The target is a DUF4365 domain-containing protein from Planctomycetia: MGTEDTGSRGEAECHILLSELCGRRDPLFRPQFLGDKHPALDFLVILLDRPEFYFFVQVKATRLGYTKNPRRLRVSLEQAEVDQLVACPAPTYLVGVDAAARGVGYLLSVNEPRRRVASLTTKFPIDSTLLLDLQDEVVAFWTTQHTRLRNSRFRE

The starting design is a 78-residue minibinder: SSPRFRRRLLRAAERLLRFFFRYLFRMGQASADLLRHMAKAFADIWAGIAEKRGDPELAKRVRRALKRVYRRYLRRLQ

The two are predicted to dock like this:
Amino acid sequence: MGTEDTGSRGEAECHILLSELCGRRDPLFRPQFLGDKHPALDFLVILLDRPEFYFFVQVKATRLGYTKNPRRLRVSLEQAEVDQLVACPAPTYLVGVDAAARGVGYLLSVNEPRRRVASLTTKFPIDSTLLLDLQDEVVAFWTTQHTRLRNSRFRE
Amino acid sequence: SSPRFRRRLLRAAERLLRFFFRYLFRMGQASADLLRHMAKAFADIWAGIAEKRGDPELAKRVRRALKRVYRRYLRRLQ
Repeated sequence: MGTEDTGSRGEAECHILLSELCGRRDPLFRPQFLGDKHPALDFLVILLDRPEFYFFVQVKATRLGYTKNPRRLRVSLEQAEVDQLVACPAPTYLVGVDAAARGVGYLLSVNEPRRRVASLTTKFPIDSTLLLDLQDEVVAFWTTQHTRLRNSRFRE
Repeated sequence: SSPRFRRRLLRAAERLLRFFFRYLFRMGQASADLLRHMAKAFADIWAGIAEKRGDPELAKRVRRALKRVYRRYLRRLQ
């Protein structure tokens, strides 16, 4: 199973993870895959209840599993990619997908200036609780007219 | 759809595309192909919201508004 299959699977899994119903009739978000034309952004994600509010996602996926002590997913985000995400004028996140499993992904804020991501923390697993908190963070950003998100609850 | 909702949706769609295009130009990533792709993708999203609400006229207005934004920024590449 090749590297291209892992990336495509990662994109599909990210779409599924972000489409979780969270105990609702409709999901919180509508992810839109942006294709391969943008160098750093994979998804535009619209809040269905407030379609004027949105965030961006870059997806990284791996079948290589996790580091040991601490346990971190073996995906990376190079400095140039980090810089592009931080410069984006909207809330922006990295989603890491464990392509060796189903429904397993992790979120990281890439809004505050930071060094490259050598591996991805497992502190922010994508589940219903995280997605509700993510919606709240994105709503708060757009309603306060901030230029940059700087105190994301999903930073490390 | 209420008049307030229609105004909010149009403004949001136009603002989003303009913000994104300005970002692409600032980062040196703007190209005719990318602008066209993003304009279509964003139009499909926002017009789709209007269509699901049973408002095909709003969907048409969204597509026209985003096409105008696209054409404006395309001229900046020339």

The site centres on target strands that expose Leu44, Ile46, Tyr54 and Phe56, with Arg30 and Gln32 alongside. Around them lie a loop bearing Leu34, Lys37 and His38, a second loop with Pro51 and Glu52, and the end of a helix running from Gln84 towards Pro89.

The binder covers this surface with two helices. Helix 1 reaches from target Pro51 to the region around Ala87, while helix 2 runs from target Lys37 towards Arg30. All structures and binding effects described here are computed, and none is an experimental measurement. Each step tests one mutation on the template, the best design up to that point.

## Step 1: Y23N

Y23N, in helix 1, weakens predicted binding. Binder Tyr23 lies against target Ala87, Cys88 and Pro89 and hydrogen-bonds to the backbone of Gln84. With asparagine, no reliable bound arrangement emerges. The shorter side chain probably cannot supply both the reach and the broad face of the ring, and tyrosine stays.

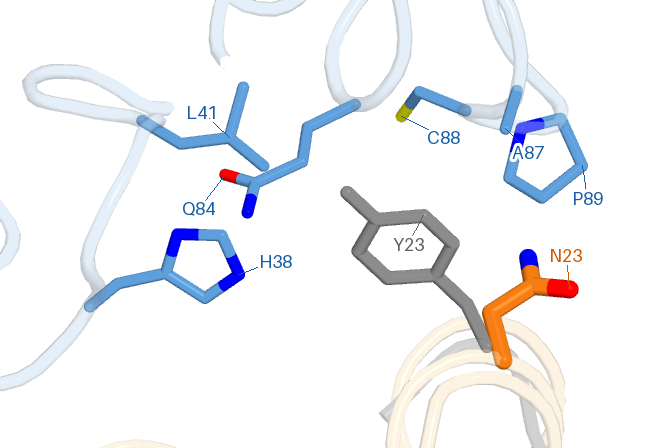
Y23N laid onto the template's pose, with the old side chain gray, the new one orange and target residues, including Gln84, Ala87 and Pro89, blue. In every panel, a dashed line is a polar contact in that particular model; the text goes by what most predictions agree on, which may be fewer bonds.

## Step 2: I45G

With I45G in helix 2, predicted binding is much stronger. Binder Ile45 rests on target Gln32, Leu44 and Ile46. Glycine gives up that packing, but the binder backbone at positions 44 and 45 now hydrogen-bonds to target Arg30. Binder Ile49 also meets Arg30, binder Ala41 reaches target Leu34, and binder Lys52 no longer holds its positive charge near Arg30.

Glycine usually costs helix stability, so the gain suggests that removing the side chain lets helix 2 settle better against the strands. This variant becomes the template.

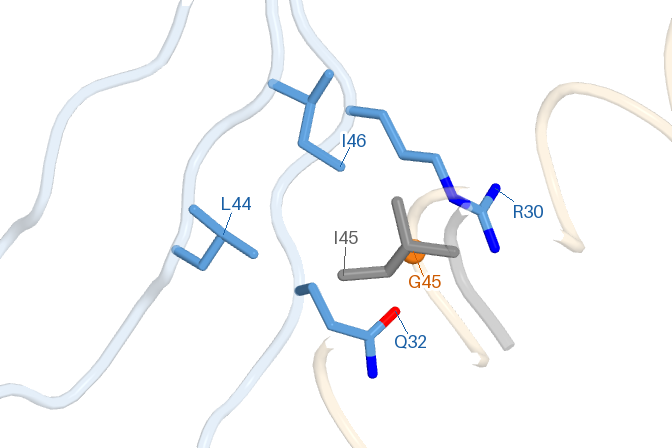
I45G beside target Arg30, Gln32, Leu44 and Ile46.

## Step 3: L34Y

Predicted binding is weaker with L34Y, early in helix 2. The binder's Leu34 touches both Lys37 and His38 of the target, whereas tyrosine keeps only His38. Binder His37 also loses its packing against target Lys37, which suggests that the larger ring disturbs the fit along this loop.

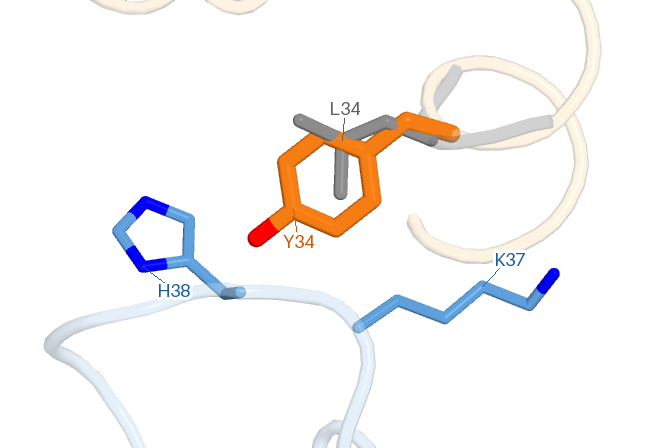
L34Y with target Lys37 and His38.

## Step 4: L34P

L34P, at the same position, also gives weaker predicted binding. Proline only grazes target Lys37, and binder Gln29 loses its hydrogen bond to target His38. New contacts from binder Phe20 to target His38 and from binder Trp46 to target Tyr54 do not compensate. Proline offers less reach than leucine and may also distort the helix.

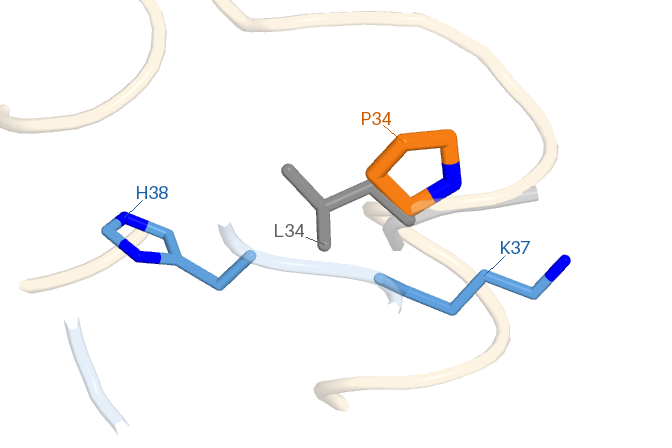
L34P next to target Lys37 and His38.

## Step 5: G45D

G45D makes predicted binding much weaker. The template's Gly45 hydrogen-bonds through its backbone to target Arg30, but the aspartate variant cannot be placed on the target with confidence. Although an acid might seem a good partner for arginine, it returns bulk to a spot that appears to need clearance, and could push a charge towards hydrophobic target Ile46. Glycine is retained.

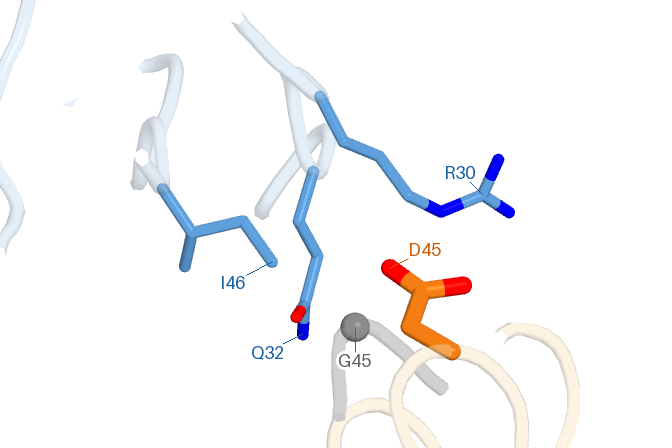
G45D among target Arg30, Gln32 and Ile46.

## Step 6: D33Y

Much weaker predicted binding follows from D33Y in helix 2. Binder Asp33 forms a salt bridge with target Lys37. Tyrosine still lies against that lysine but has no negative charge to offer it. Since no other contact changes, the lost charge pair is the likeliest cause, and the template keeps aspartate.

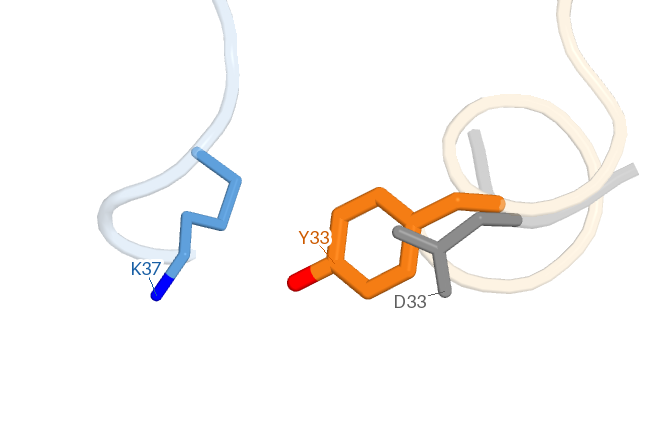
D33Y and target Lys37.

## Step 7: L34H

L34H leaves predicted binding weaker than the template's. Histidine touches target Lys37 and adds a hydrogen bond to its backbone, but target His38 loses both its packing with this position and its hydrogen bond to binder Gln29. Binder Phe20 and Trp46 gain the same contacts as with proline. Of the four residues compared here, leucine alone touches both loop residues on this template, which may be why it is preferred.

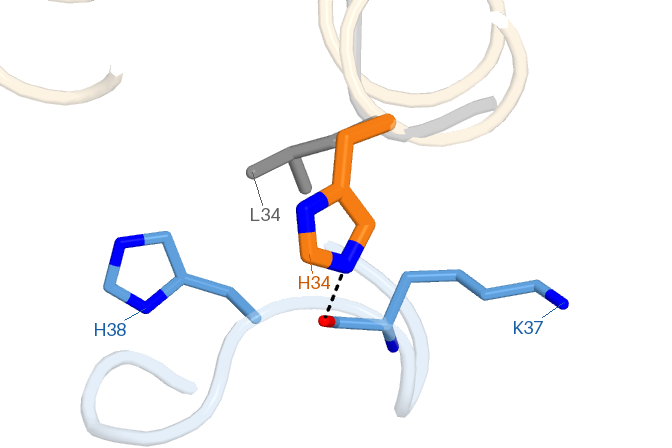
L34H alongside target Lys37 and His38.

## Step 8: M38R

With M38R in helix 2, predicted binding is much weaker. Binder Met38 sits against the target's Leu34, and the arginine variant yields no dependable pose from which to read contacts. A plausible explanation is that a charged group is poorly tolerated where a flexible, nonpolar side chain covers a leucine. Methionine stays.

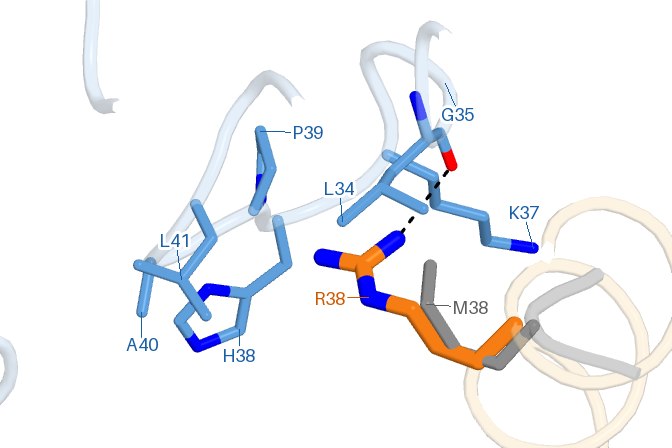
M38R by the target loop that includes Leu34, Lys37, His38 and Leu41.

## Step 9: F19A

F19A, in helix 1, makes predicted binding much stronger. Alanine keeps the contact that phenylalanine makes with target Pro89, and its neighbours gain others. Binder Leu16 reaches target Phe56, binder Met27 meets target Gln84, and binder Arg26 hydrogen-bonds to the backbone of target Ala87. Gains on both sides of the mutation suggest that the ring props the helix away from the surface. Ala19 joins Gly45 in the template.

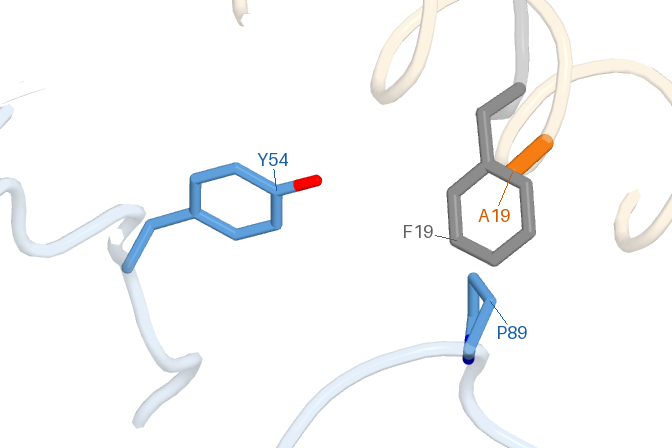
F19A with target Tyr54 and Pro89.

## Step 10: R26M

Predicted binding is essentially unchanged by R26M, late in helix 1. The hydrogen bond from binder Arg26 to the backbone of target Ala87 gives way to a glancing contact. That bond therefore seems to contribute little on balance and is unlikely to explain the previous gain alone. The template keeps arginine.

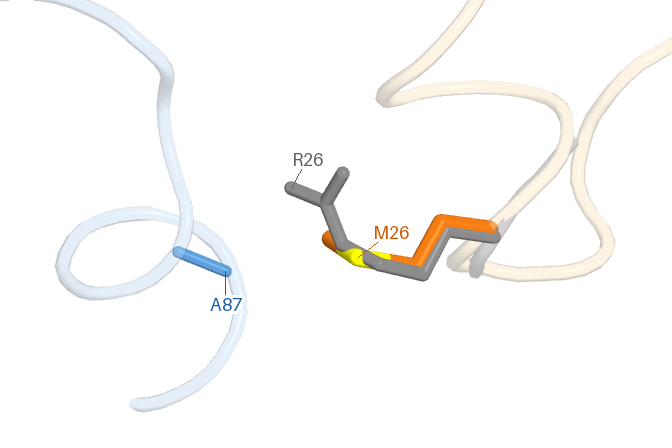
R26M near target Ala87.

## Step 11: A41S

A41S, in helix 2, leaves predicted binding about the same. Serine rests on target Leu34 just as alanine does, consistent with their similar size. Binder Gln29 picks up a contact with target Pro39 and binder Leu34 one with target His38, but these bring no clear benefit, and the mutation is not carried forward.

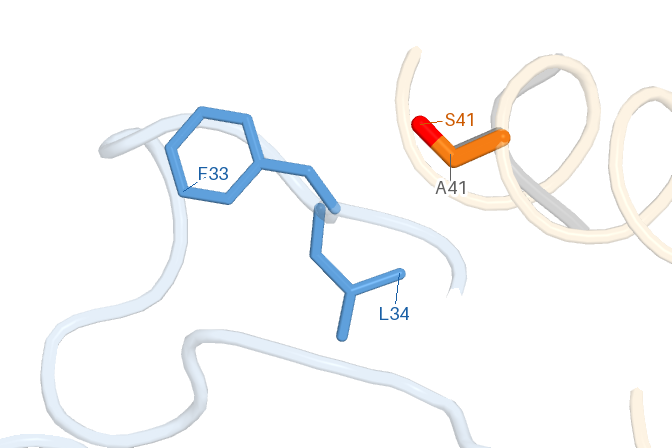
A41S beside target Phe33 and Leu34.

## Step 12: M27S

Predicted binding weakens with M27S, at the end of helix 1. Binder Met27 lies across target Gln84 and Ala87, while serine makes no lasting contact. Further along the helix, binder Leu16 loses target Leu44 and Phe56, and binder Ala19 loses target Pro89. The long methionine appears to help seat the whole helix, and it remains in place.

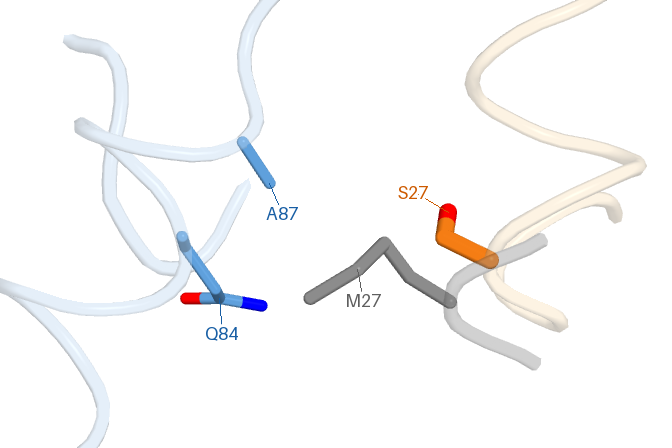
M27S with target Gln84 and Ala87.

## Step 13: L16A

L16A, in helix 1, gives stronger predicted binding. Binder Leu16 touches target Leu44, Tyr54 and Phe56, and alanine keeps only Tyr54, with nothing gained elsewhere. The contacts do not explain the improvement, though relief of crowding or alanine's high helix propensity could contribute. The template now carries Ala16, Ala19 and Gly45.

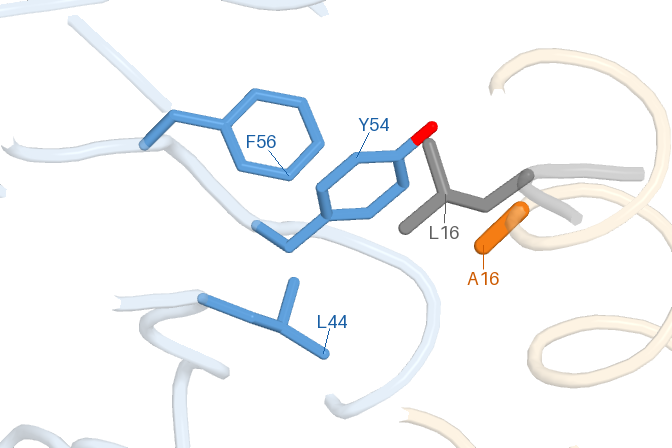
L16A facing target Leu44, Tyr54 and Phe56.

## Step 14: A41N

With A41N, predicted binding holds level. Asparagine preserves alanine's contact with target Leu34 and adds a hydrogen bond to that residue's backbone. The new bond may only repay the cost of taking the amide out of water. Alanine stays in the template.

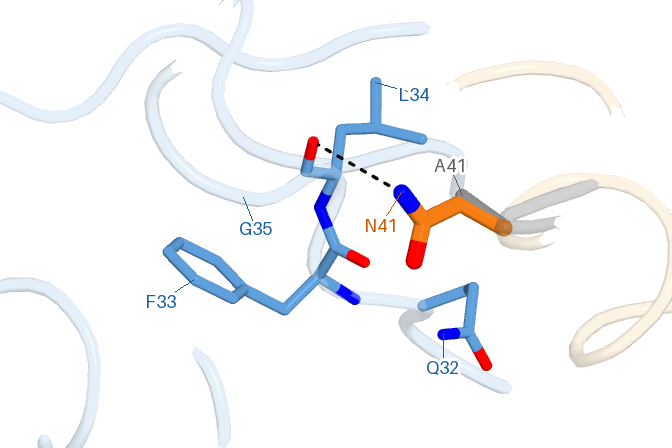
A41N along target Gln32, Phe33, Leu34 and Gly35.

## Step 15: A16S

A16S makes no appreciable difference to predicted binding. Serine touches target Tyr54 as alanine does, and no other contact changes. Taken with the leucine comparison, this suggests that small size matters more here than strict hydrophobicity. Ala16 is retained.

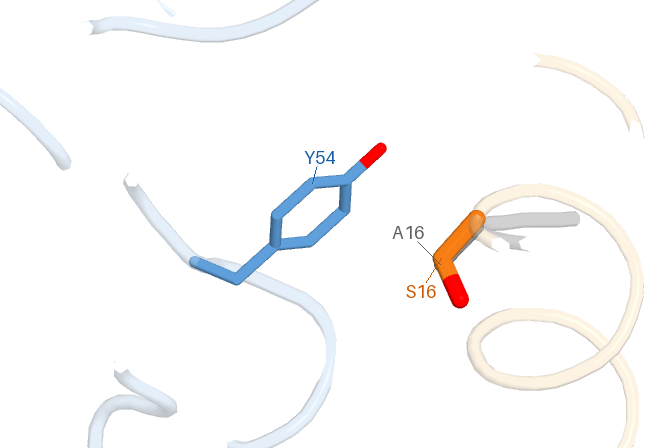
A16S next to target Tyr54.

## Step 16: A41I

Predicted binding stays about the same with A41I. Isoleucine takes over alanine's contact with target Leu34, while binder Phe42 loses that leucine and binder Met38 loses target His38. The extra bulk may simply trade its neighbours' packing for its own. Position 41 seems tolerant of varied chemistry, and it remains alanine.

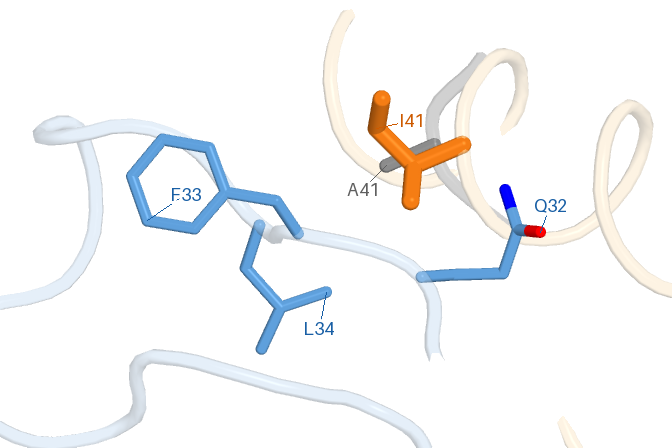
A41I with target Gln32, Phe33 and Leu34.

## Step 17: G48E

G48E, in helix 2, has little effect on predicted binding. Binder Gly48 scarcely reaches target Arg30, whereas glutamate lies against it, though without a salt bridge. Meanwhile the backbone hydrogen bonds from binder Asp44 and Gly45 to Arg30 disappear, as does a bond from binder Tyr23 to target Gln84. Gains and losses may cancel, and the mutation is not adopted.

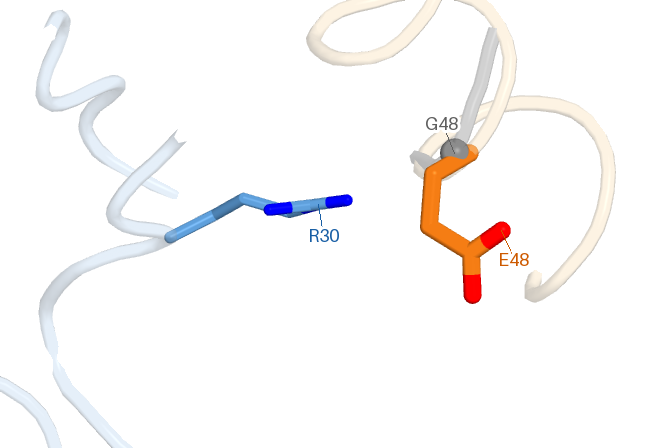
G48E beside target Arg30.

## Step 18: K52H

K52H, late in helix 2, leaves predicted binding comparable to the template's. Binder Lys52 forms a salt bridge with target Asp26, while histidine finds no consistent partner, and binder Ile49 loses its contact with target Leu48. This peripheral charge pair seems to matter much less than the one made by binder Asp33. Lysine is kept.

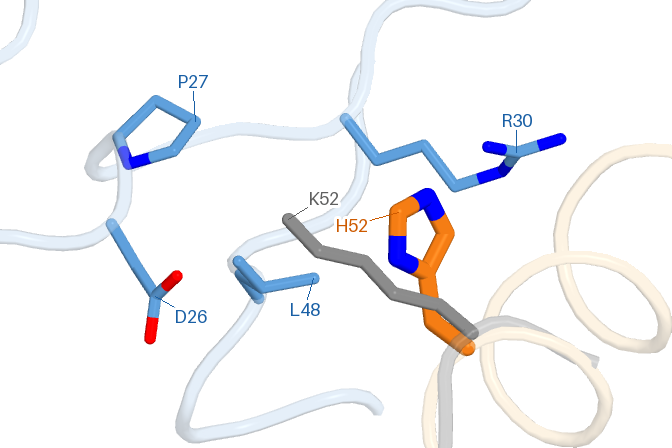
K52H near target Asp26, Pro27, Arg30 and Leu48.

## The resulting design and the target's preferences

The best design in the series is L16A+F19A+I45G, with much stronger predicted binding than the start and a confidently modelled interface: SSPRFRRRLLRAAERALRAFFRYLFRMGQASADLLRHMAKAFADGWAGIAEKRGDPELAKRVRRALKRVYRRYLRRLQ

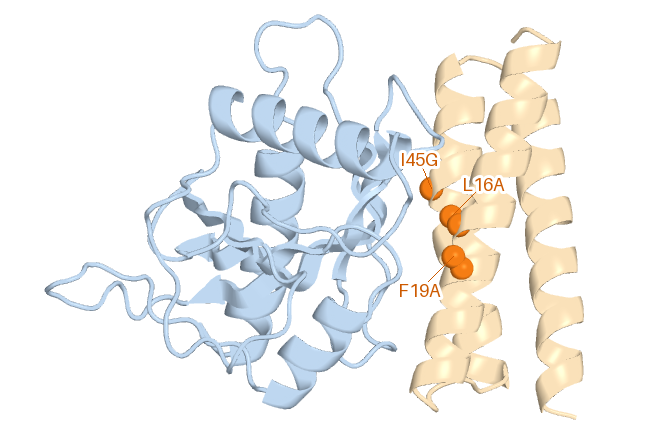
The whole complex, with the target pale blue, the binder pale orange and the side chains changed by L16A+F19A+I45G as orange spheres.

The predictions favor two helices that combine a few substantial anchors with small residues on the binding face. On helix 1, the anchors are Tyr23, whose ring and hydroxyl engage the target from Gln84 to Pro89, and the long, nonpolar Met27. On helix 2, they are an acidic Asp33 opposite target Lys37, a leucine at 34 against the same loop, and a nonpolar Met38 over target Leu34. Binder Phe20, Phe42, Trp46 and Ile49 cover the hydrophobic strands in the model, although no mutation tests them.

Small residues are favored at three binder positions: glycine at 45, where the backbone meets target Arg30, alanine at 19 against target Pro89, and alanine or serine at 16 against target Tyr54. Binder positions 26, 41, 48 and 52 accept the substitutions tried with little predicted change, even when a hydrogen bond or salt bridge comes or goes.

The predictions argue against bulky residues at binder positions 16 and 19, isoleucine or aspartate at 45, and arginine at 38. They also disfavor short polar replacements for Tyr23 or Met27, tyrosine in place of the charge at 33, and tyrosine, histidine or proline at 34. This target appears to reward room for both helices to settle, with their anchors intact, more than added side-chain contact.